The binder covers a patch of helices and adjoining loops on VapC, an archaeal tRNA(fMet)-specific endonuclease, where leucines and tyrosines lie close to positively charged lysines and arginines.

Target sequence: MIESLDLLPAQSKVFIDTNIFLYDILGYTKFRTTCMAFLQKMEAHTYSAATSTQVLNEVIHKLILAEITKTYRLRNESDAMKLIKERPETISSLRQVWKSYAEIKEYPLVIYSIDEATLDMAADLSNRFGLLISDATHAAVMKAQGITNIATNDSDFERVNGIDIYKP

Starting binder: NEKLEKLRELFKKYKKDPSLKGEVESLEEEIKKDYVDEIELAVDEYFKENPDRPLTPEEREEVFEEVVYDMFWDFRIEALIN

Computed backbone of the complex, before any changes:
């Protein structure tokens, strides 16, 4: 099932995918208002919210690339990666990514670690439902914790039975 | 706007194919020309928010380029996230 993110019922258990955080933090015009409102409701304890260390890893990765791209007025993430390889001290000067990471950790949000058993389940889900391993890891965490609602813009989770998608 | 949607799709392809750089730049220039009045208005609004800071022609050009870069920032974010 796919519904609008603003229709997620109060007190729902919900897994928050990487792109929801990024749309808010990076100010993506199309979805920033919806994602910001959702995260504000989460901060107000409206939901039983969860994510994973894999999601935060992905968030940090993309925020580093975004801050480098913006700071040096680069065209794309490939240029940012090349600059980091040539001048790794550019990461040491970043400020906004670490502020954002600290802010995410202040949310009333359960952050699940990914262990070998979770990765084994993710590999099975990846093979069974045709998911890339990162998405399959999110699905594995959800199944392990009895979470059926995901906040995401990624419709690939429709392939997994029992997942309800709330999109921005 | 048809050109904005074309640029959005081109940015997605450019993510995987660096050879499209010239096409991206060409389309950005076309859109910049189409939106020159809106860009100049945004530059003027920037100065209204900072009225105690008279700018040289060089400083005005820097603000112009920042407004242009920001105009396409959304497409870069979309490509980065997706």
């Amino acid at each position: 099932m796919i519904e609008s993110l603003d229709l997620l019922p109060a007190q729902s258990k919900v897994f928050i995918d990487t792109n929801i955080f990024l749309y808010d933090i990076l100010g993506y015009t199309k979805f920033r208002t919806t994602c910001m409102a959702f995260l504000q409701k989460m901060e107000a304890h409206t939901y039983s919210a969860a994510t994973s260390t894999q999601v935060l890893n992905e968030v940090i990765h993309k925020l580093i690339l975004a801050e480098i791209t913006k700071t040096y007025r680069l065209r794309n993430e490939s240029d940012a990666m090349k600059l980091i390889k040539e001048r790794p001290e550019t990461i040491s000067s970043l400020r906004q990514v670490w502020k954002s990471y600290a802010e995410i950790k202040e949310y009333p949000l359960v952050i699940y670690s990914i262990d070998e058993a979770t990765l084994d389940m993710a590999a099975d889900l990846s093979n069974r439902f045709g998911l890339l391993i990162s998405d399959a890891t999110h699905a594995a965490v959800m199944k392990a914790q009895g979470i059926t609602n995901i906040a995401t813009n990624d419709s690939d989770f429709e392939r997994v039975n029992g997942i309800d998608i709330y999109k921005p | 706007n048809e050109k904005l949607e074309k640029l959005r799709e081109l940015f997605k392809k450019y993510k995987k194919d660096p050879s499209l750089k010239g096409e991206v730049e060409s389309l950005e220039e076309e859109i910049k020309k189409d939106y020159v009045d809106e860009i100049e208005l945004a530059v003027d609004e920037y100065f209204k928010e900072n009225p105690d800071r008279p700018l040289t022609p060089e400083e005005r050009e820097e603000v112009f380029e920042e407004v242009v870069y920001d105009m396409f920032w959304d497409f870069r974010i979309e490509a980065l996230i997706n």

The binder has 82 residues in three helices. Its third helix runs across the target's Leu26, Tyr28, Ala66, Thr69 and Lys70, while the first two approach the target's Arg75. Each trial makes one or more substitutions in the best binder so far, called the reference. All structures and binding effects here are computed estimates that only experiments could confirm.

## Trial 1: position 76

The first substitution is arginine 76 to tyrosine, in the third helix. The arginine hydrogen-bonds to the backbone of the target's Leu74 and Arg75.

The modelled interaction gets stronger, and this variant becomes the reference. The tyrosine hydrogen-bonds to the target's Thr69 and rests against both it and Asn76, though the binder's Glu25 loses its salt bridge to the target's Arg75. A neutral ring probably suits this positive neighborhood better than another positive charge.

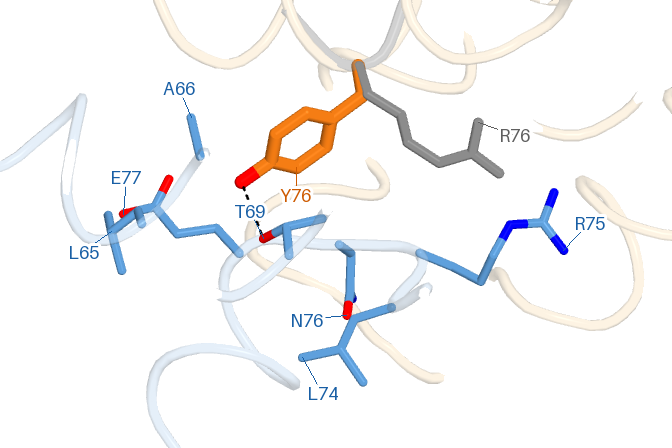
Arginine 76 to tyrosine near the target's Thr69, Arg75 and Asn76, with the old side chain gray, the new one orange and target residues blue. Here and below, any dashes link polar atoms that lie close in one sampled model; only those that persist from model to model count as bonds in the text.

## Trial 2: position 59

Next comes glutamate 59 to asparagine, early in the third helix, where the glutamate makes no lasting contact with VapC.

The substitution is predicted to be neutral, and the reference stays. The asparagine also stays clear of the target, so losing this charge seems to matter little.

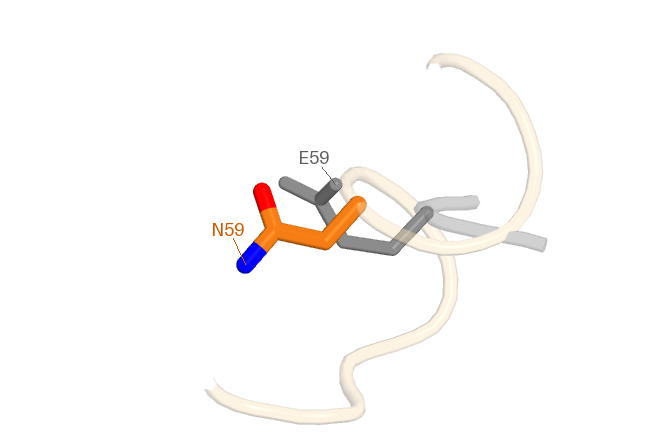
Glutamate 59 to asparagine, with no target residue near enough to draw.

## Trial 3: position 11

In the first helix, the substitution is phenylalanine 11 to leucine. The phenylalanine only grazes the target's Arg75.

This variant scores far above the reference and replaces it. The leucine packs against the target's Arg75, as does the binder's Val24. The binder's Tyr14 trades its contacts with the target's Asn76 for a hydrogen bond to Asp79. The smaller side chain may let the first two helices settle around the arginine, whose long carbon stem can pack like a hydrophobic residue.

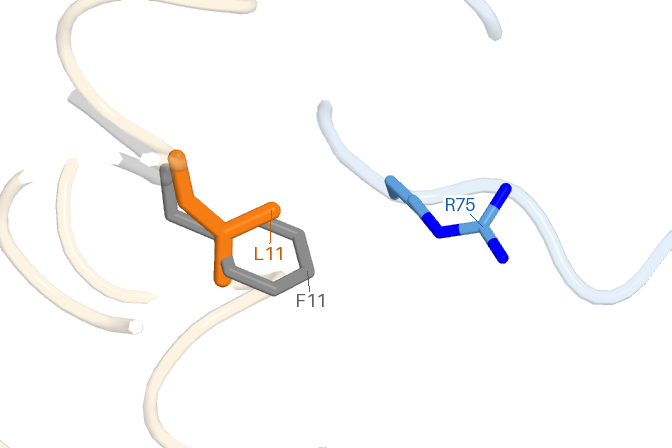
Phenylalanine 11 to leucine beside the target's Arg75, with the old binder laid onto the new pose.

## Trial 4: position 66

Changing glutamate 66 to aspartate shortens an acidic side chain in the third helix that only brushes the target's Arg73.

The result is expected to be a weaker binder and is set aside. Yet the aspartate forms a salt bridge with the target's Arg73, so the contacts do not explain the loss. Aspartate's poorer fit to helical structure may outweigh the new charge pair.

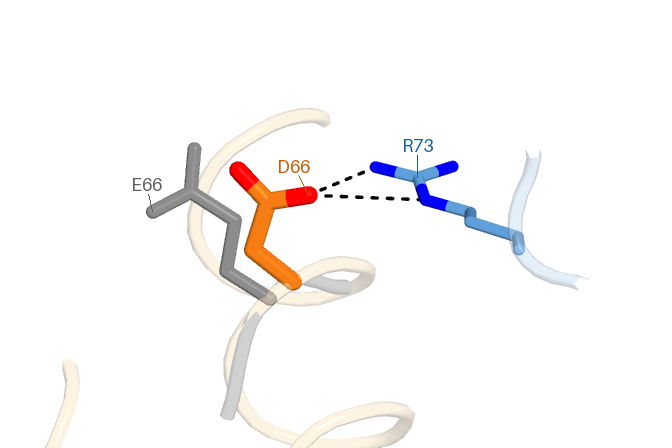
Glutamate 66 to aspartate beside the target's Arg73.

## Trial 5: positions 53, 59, 75 and 79

This trial combines arginine 53 to lysine in a loop with glutamate 59 to asparagine, phenylalanine 75 to leucine and alanine 79 to glutamate in the third helix. Only the alanine reaches the target, lightly touching Glu77.

Together they are predicted to be beneficial, and all four enter the reference. The new residues add no firm contacts, but the binder's Lys15 now packs against the target's Ser78, and its Ile81 against the target's Leu26. A subtle reseating could be responsible. No single substitution can take the credit, and the one at 59 was neutral alone.

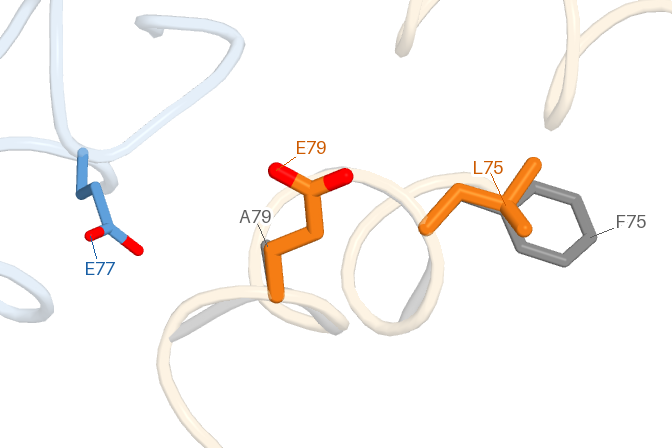
Alanine 79 to glutamate and phenylalanine 75 to leucine, with the target's Glu77.

## Trial 6: position 54

The substitution proline 54 to glutamate falls in the loop before the third helix. The proline has no steady partner on the target.

The variant scores level with the reference, which is kept. The glutamate finds no partner either, and the binder's Ile81 slips off the target's Leu26 at no apparent cost.

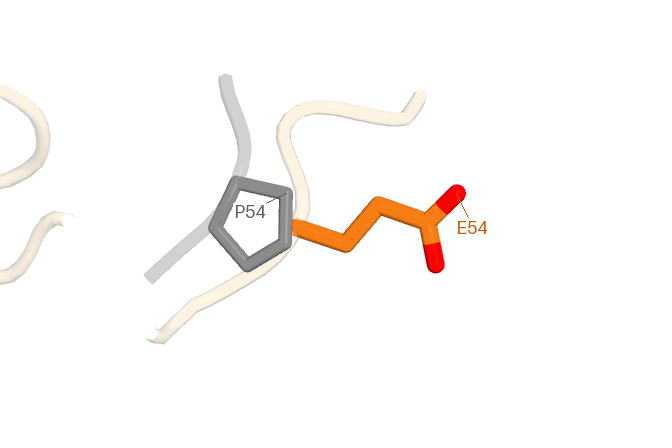
Proline 54 to glutamate, with no target residue within drawing range.

## Trial 7: positions 69, 73, 77 and 82

Here the substitutions are tyrosine 69 to isoleucine, tryptophan 73 to arginine, isoleucine 77 to phenylalanine and asparagine 82 to methionine. The tyrosine hydrogen-bonds to the target's backbone at Thr69 and Leu74, and the tryptophan lies across its Ala66, Thr69 and Lys70. The isoleucine packs against the target's Leu26 and Tyr28, while the terminal asparagine hydrogen-bonds to its Tyr23 and Tyr28.

The modelled interaction gets much weaker, so the reference stands. No reliable binding position emerges. Lost hydrogen bonds and a positive charge near the target's Lys70 are plausible causes, but their effects cannot be separated.

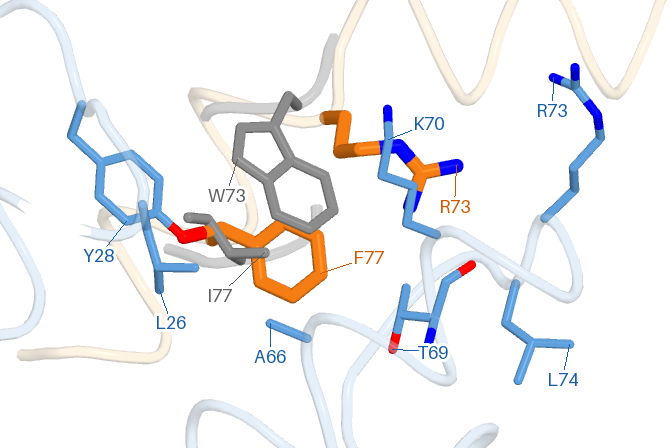
Tryptophan 73 to arginine and isoleucine 77 to phenylalanine near the target's Leu26, Tyr28, Thr69 and Lys70.

## Trial 8: position 81

At the end of the third helix, isoleucine 81 to valine removes one carbon from a residue nestled among the target's Leu22, Tyr23, Leu26 and Tyr28.

Predicted binding is essentially unchanged, and the isoleucine stays. Valine no longer reaches the leucines, but it keeps both tyrosines and hydrogen-bonds through its backbone to the target's Tyr23, which may compensate.

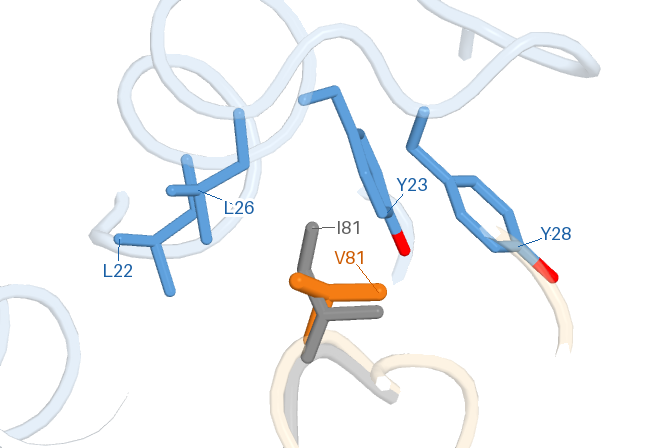
Isoleucine 81 to valine among the target's Leu22, Tyr23, Leu26 and Tyr28.

## Trial 9: positions 15, 35, 69 and 73

This set is lysine 15 to arginine, tyrosine 35 to phenylalanine, tyrosine 69 to glutamate and tryptophan 73 to tyrosine. The lysine leans on the target's Ser78, and the binder's Tyr35 has no stable contact. The rings at 69 and 73 both pack against the target's Lys70 and hydrogen-bond to its backbone elsewhere.

The variant scores far below the reference and is dropped. Its placement is too uncertain to read contacts from. Like trial 7, it replaces both rings at once, which suggests that the pair matters without showing which substitution does the harm.

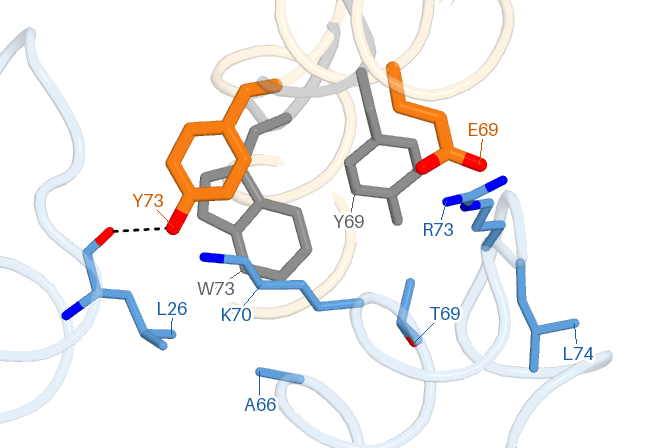
Tryptophan 73 to tyrosine and tyrosine 69 to glutamate near the target's Ala66, Thr69, Lys70 and Arg73.

## Trial 10: position 81

The substitution isoleucine 81 to tryptophan puts a double ring in place of the side chain that meets the target's Leu22, Tyr23, Leu26 and Tyr28.

It is predicted to be strongly deleterious and is not kept. The binder adopts a different pose, with the tryptophan against target residues including Ile25, Leu63 and Gln96, and hydrogen-bonded to Ser100. Since valine is tolerated, the original site probably lacks room for so much bulk.

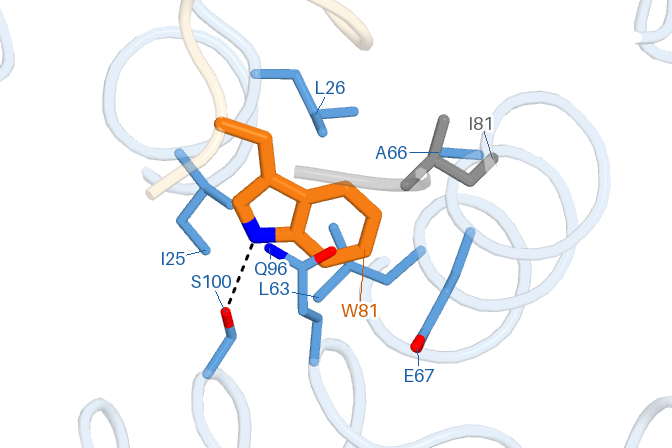
Isoleucine 81 to tryptophan near the target's Ile25, Leu63, Gln96 and Ser100, with the old binder laid onto the new pose.

## Trial 11: positions 14, 66, 80 and 82

Now tyrosine 14 to glutamine joins glutamate 66 to leucine, leucine 80 to arginine and asparagine 82 to glutamine. The tyrosine contacts the target's Arg75 and Asp79, and the glutamate skims its Arg73. The leucine sits among the target's Lys62, Leu65, Ala66 and Glu77, and the asparagine bonds to its Tyr23 and Tyr28.

This is expected to be a much weaker binder, leaving the reference in place. The model settles on no trustworthy pose. An arginine forced into a partly hydrophobic site beside the target's Lys62 is one suspect, though any of the four could contribute.

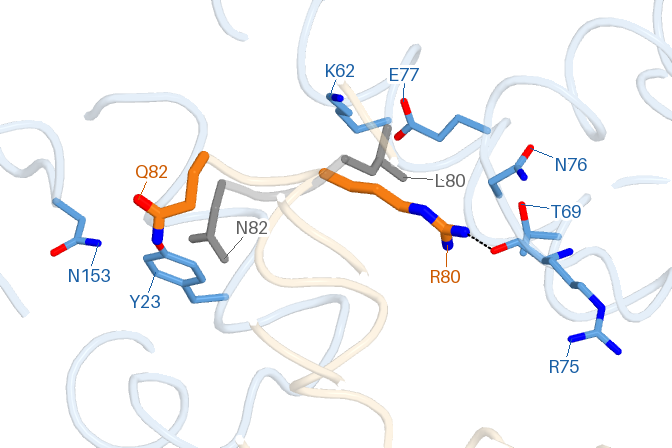
Leucine 80 to arginine and asparagine 82 to glutamine near the target's Tyr23, Lys62 and Glu77.

## Trial 12: position 73

This time tryptophan 73 to phenylalanine is made alone. The tryptophan covers the target's Ala66, Thr69 and Lys70 and hydrogen-bonds to the backbone of its Leu26.

The two versions score about the same, and tryptophan is retained. Phenylalanine gives up the hydrogen bond and the alanine contact but still packs against the target's Thr69 and Lys70. That remaining packing may be enough, perhaps helped by a new hydrogen bond from the binder's Glu78 to the target's Tyr28.

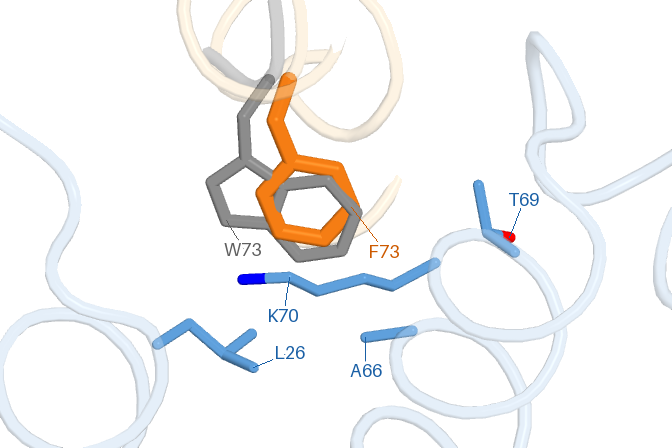
Tryptophan 73 to phenylalanine with the target's Leu26, Ala66, Thr69 and Lys70.

## Trial 13: position 65

Also in the third helix, glutamate 65 to aspartate alters a residue in only glancing contact with the target's Arg73.

The modelled interaction gets far weaker, and the glutamate stays. The aspartate's own contact is just as faint. The binder's Glu66 gains a salt bridge to the target's Arg73, while its Tyr14 and Lys15 lose hold of the target's Asp79 and Ser78. As in trial 4, aspartate may disturb the helix, though the contacts hardly account for so large a drop.

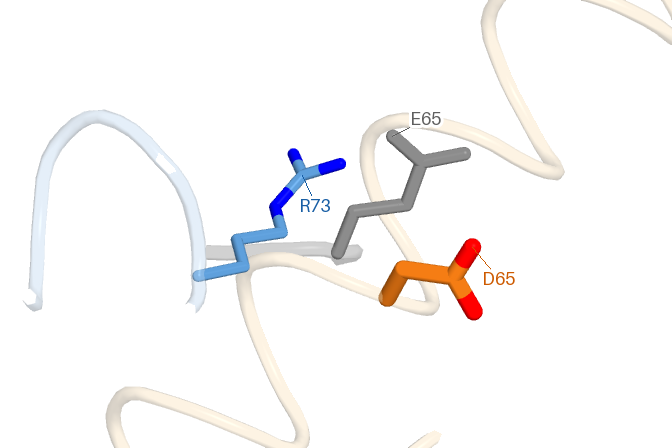
Glutamate 65 to aspartate near the target's Arg73.

## Trial 14: position 79

With glutamate 79 to tyrosine, a ring replaces an acid at the fringe of the target's Glu77.

The effect is predicted to be neutral, so the reference holds. The tyrosine makes equally little contact, suggesting that this position is too peripheral for either charge or bulk to count for much.

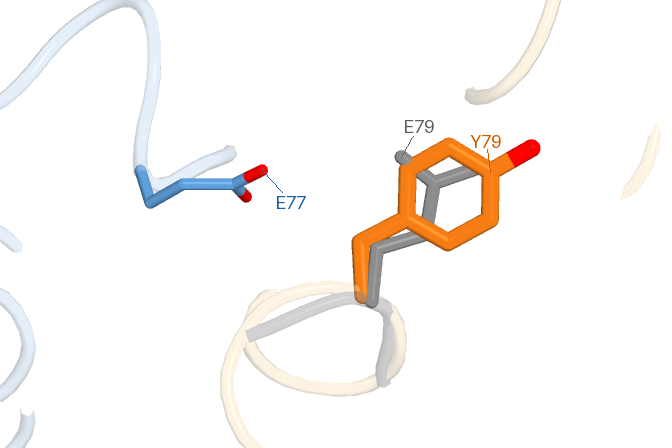
Glutamate 79 to tyrosine beside the target's Glu77.

## Trial 15: position 15

Back in the first helix, lysine 15 to serine trims a side chain that rests on the target's Ser78.

The variant scores on a par with the reference and is not adopted. The serine just brushes the target's Asn76 and Ser78, while the binder's Tyr14 adds packing against the target's Asp79. The lysine's length and charge appear dispensable.

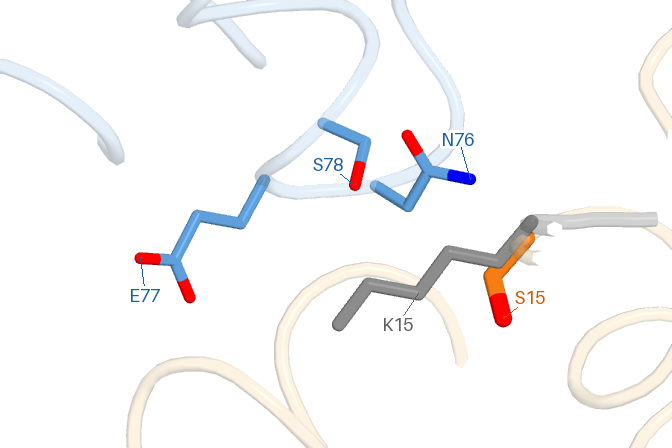
Lysine 15 to serine near the target's Asn76, Glu77 and Ser78.

## Trial 16: positions 70, 79, 81 and 82

The substitutions are aspartate 70 to asparagine, glutamate 79 to phenylalanine, isoleucine 81 to phenylalanine and asparagine 82 to isoleucine. The aspartate forms a salt bridge with the target's Lys70, and the glutamate lies at the edge of its Glu77. The isoleucine and asparagine both engage the target's Tyr23 and Tyr28.

The combination is predicted to be highly deleterious and is discarded. It yields no dependable pose. A ring at 79 was tolerated in trial 14, so suspicion falls more on the lost salt bridge, the bulk at 81 and the lost terminal hydrogen bonds.

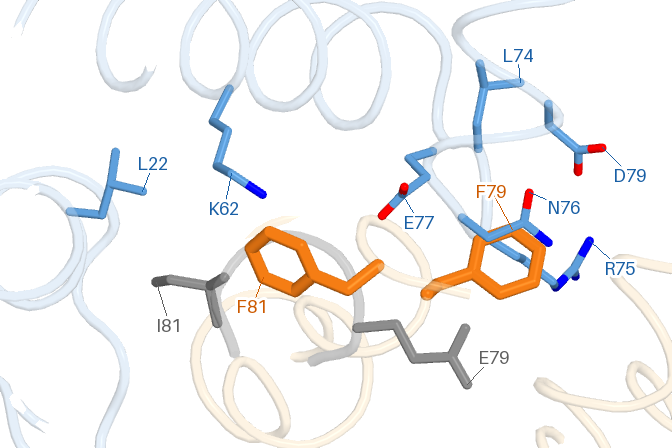
Isoleucine 81 to phenylalanine and glutamate 79 to phenylalanine near the target's Leu22, Lys62 and Glu77, with the variant laid onto the earlier design's pose.

## Trial 17: position 77

The substitution isoleucine 77 to methionine swaps a branched side chain for a flexible one. The isoleucine packs against the target's Leu26 and Tyr28.

Modelled binding gets weaker, and the reference is unchanged. Methionine touches the same residues, but the binder's Leu11 and Lys15 come away from the target's Arg75 and Ser78. The more rigid isoleucine may seat the whole binder better.

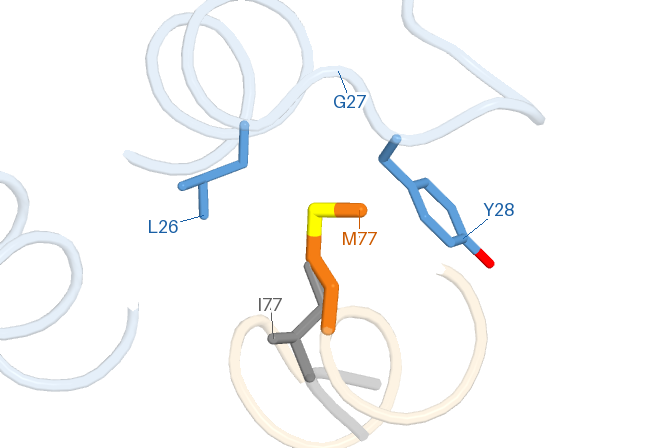
Isoleucine 77 to methionine with the target's Leu26, Gly27 and Tyr28.

## Trial 18: position 78

One position along, glutamate 78 to glutamine removes the charge from a side chain that only lightly meets the target's Tyr28.

The variant scores well below the reference, a large loss, and is not carried forward. The glutamine has no steady contact, the pose shifts, and the binder's Tyr14 and Lys15 lose their partners, the target's Asp79 and Ser78. The negative charge may help orient the binder on this positive surface, although its direct contact explains little.

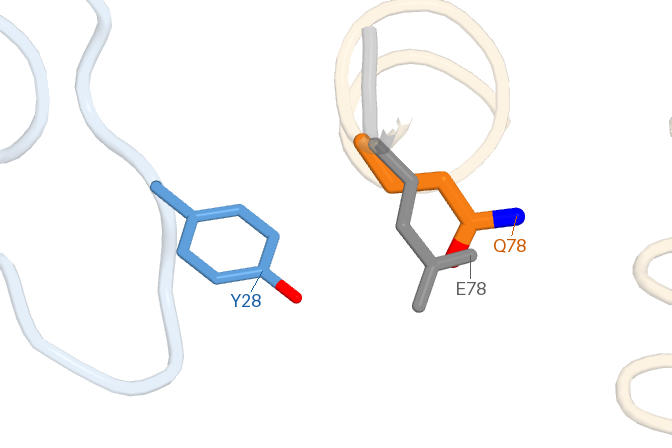
Glutamate 78 to glutamine near the target's Tyr28.

## What the predictions favor

The best design is the reference from trial 5, which also carries the substitutions from trials 1 and 3. It is expected to be a much stronger binder than the start, and its interface is modelled with confidence.

Final binder: NEKLEKLRELLKKYKKDPSLKGEVESLEEEIKKDYVDEIELAVDEYFKENPDKPLTPENREEVFEEVVYDMFWDLYIEELIN

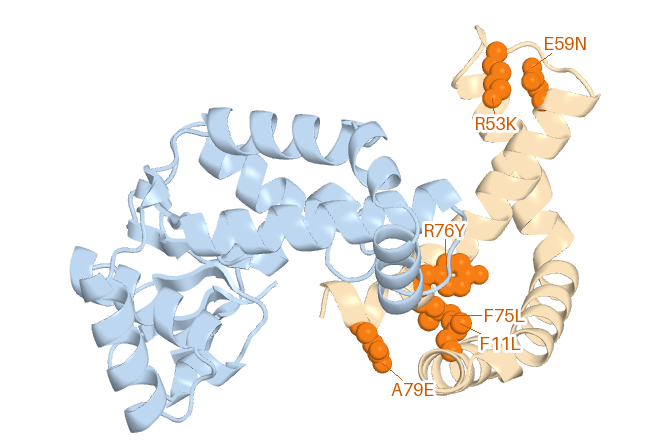
The final complex, with the target pale blue, the binder pale orange and side chains that differ from the start as orange spheres.

The predictions favor a third helix with rings at 69 and 73 against the target's Thr69 and Lys70, and either tryptophan or phenylalanine serves at 73. Aliphatic side chains suit the rest of that face: isoleucine at 77, leucine at 80, and isoleucine or valine at 81. The binder's Asp70, Asp74 and Asn82 supply polar links to the target's Lys70, Thr29 and tyrosines, although these three, like binder positions 69 and 80, were never changed alone.

Around the target's Arg75, the models favor leucine at binder position 11 and tyrosine at 76, packing alongside the binder's Tyr14 and Val24, with its Glu28 supplying a salt bridge. Binder positions 15, 54, 59 and 79 appear to allow some freedom.

The predictions argue against tryptophan at 81, methionine at 77 and replacing several central contacts at once. They also favor keeping the binder's glutamates at 65, 66 and 78, where even conservative substitutions weaken modelled binding although these residues scarcely reach the target.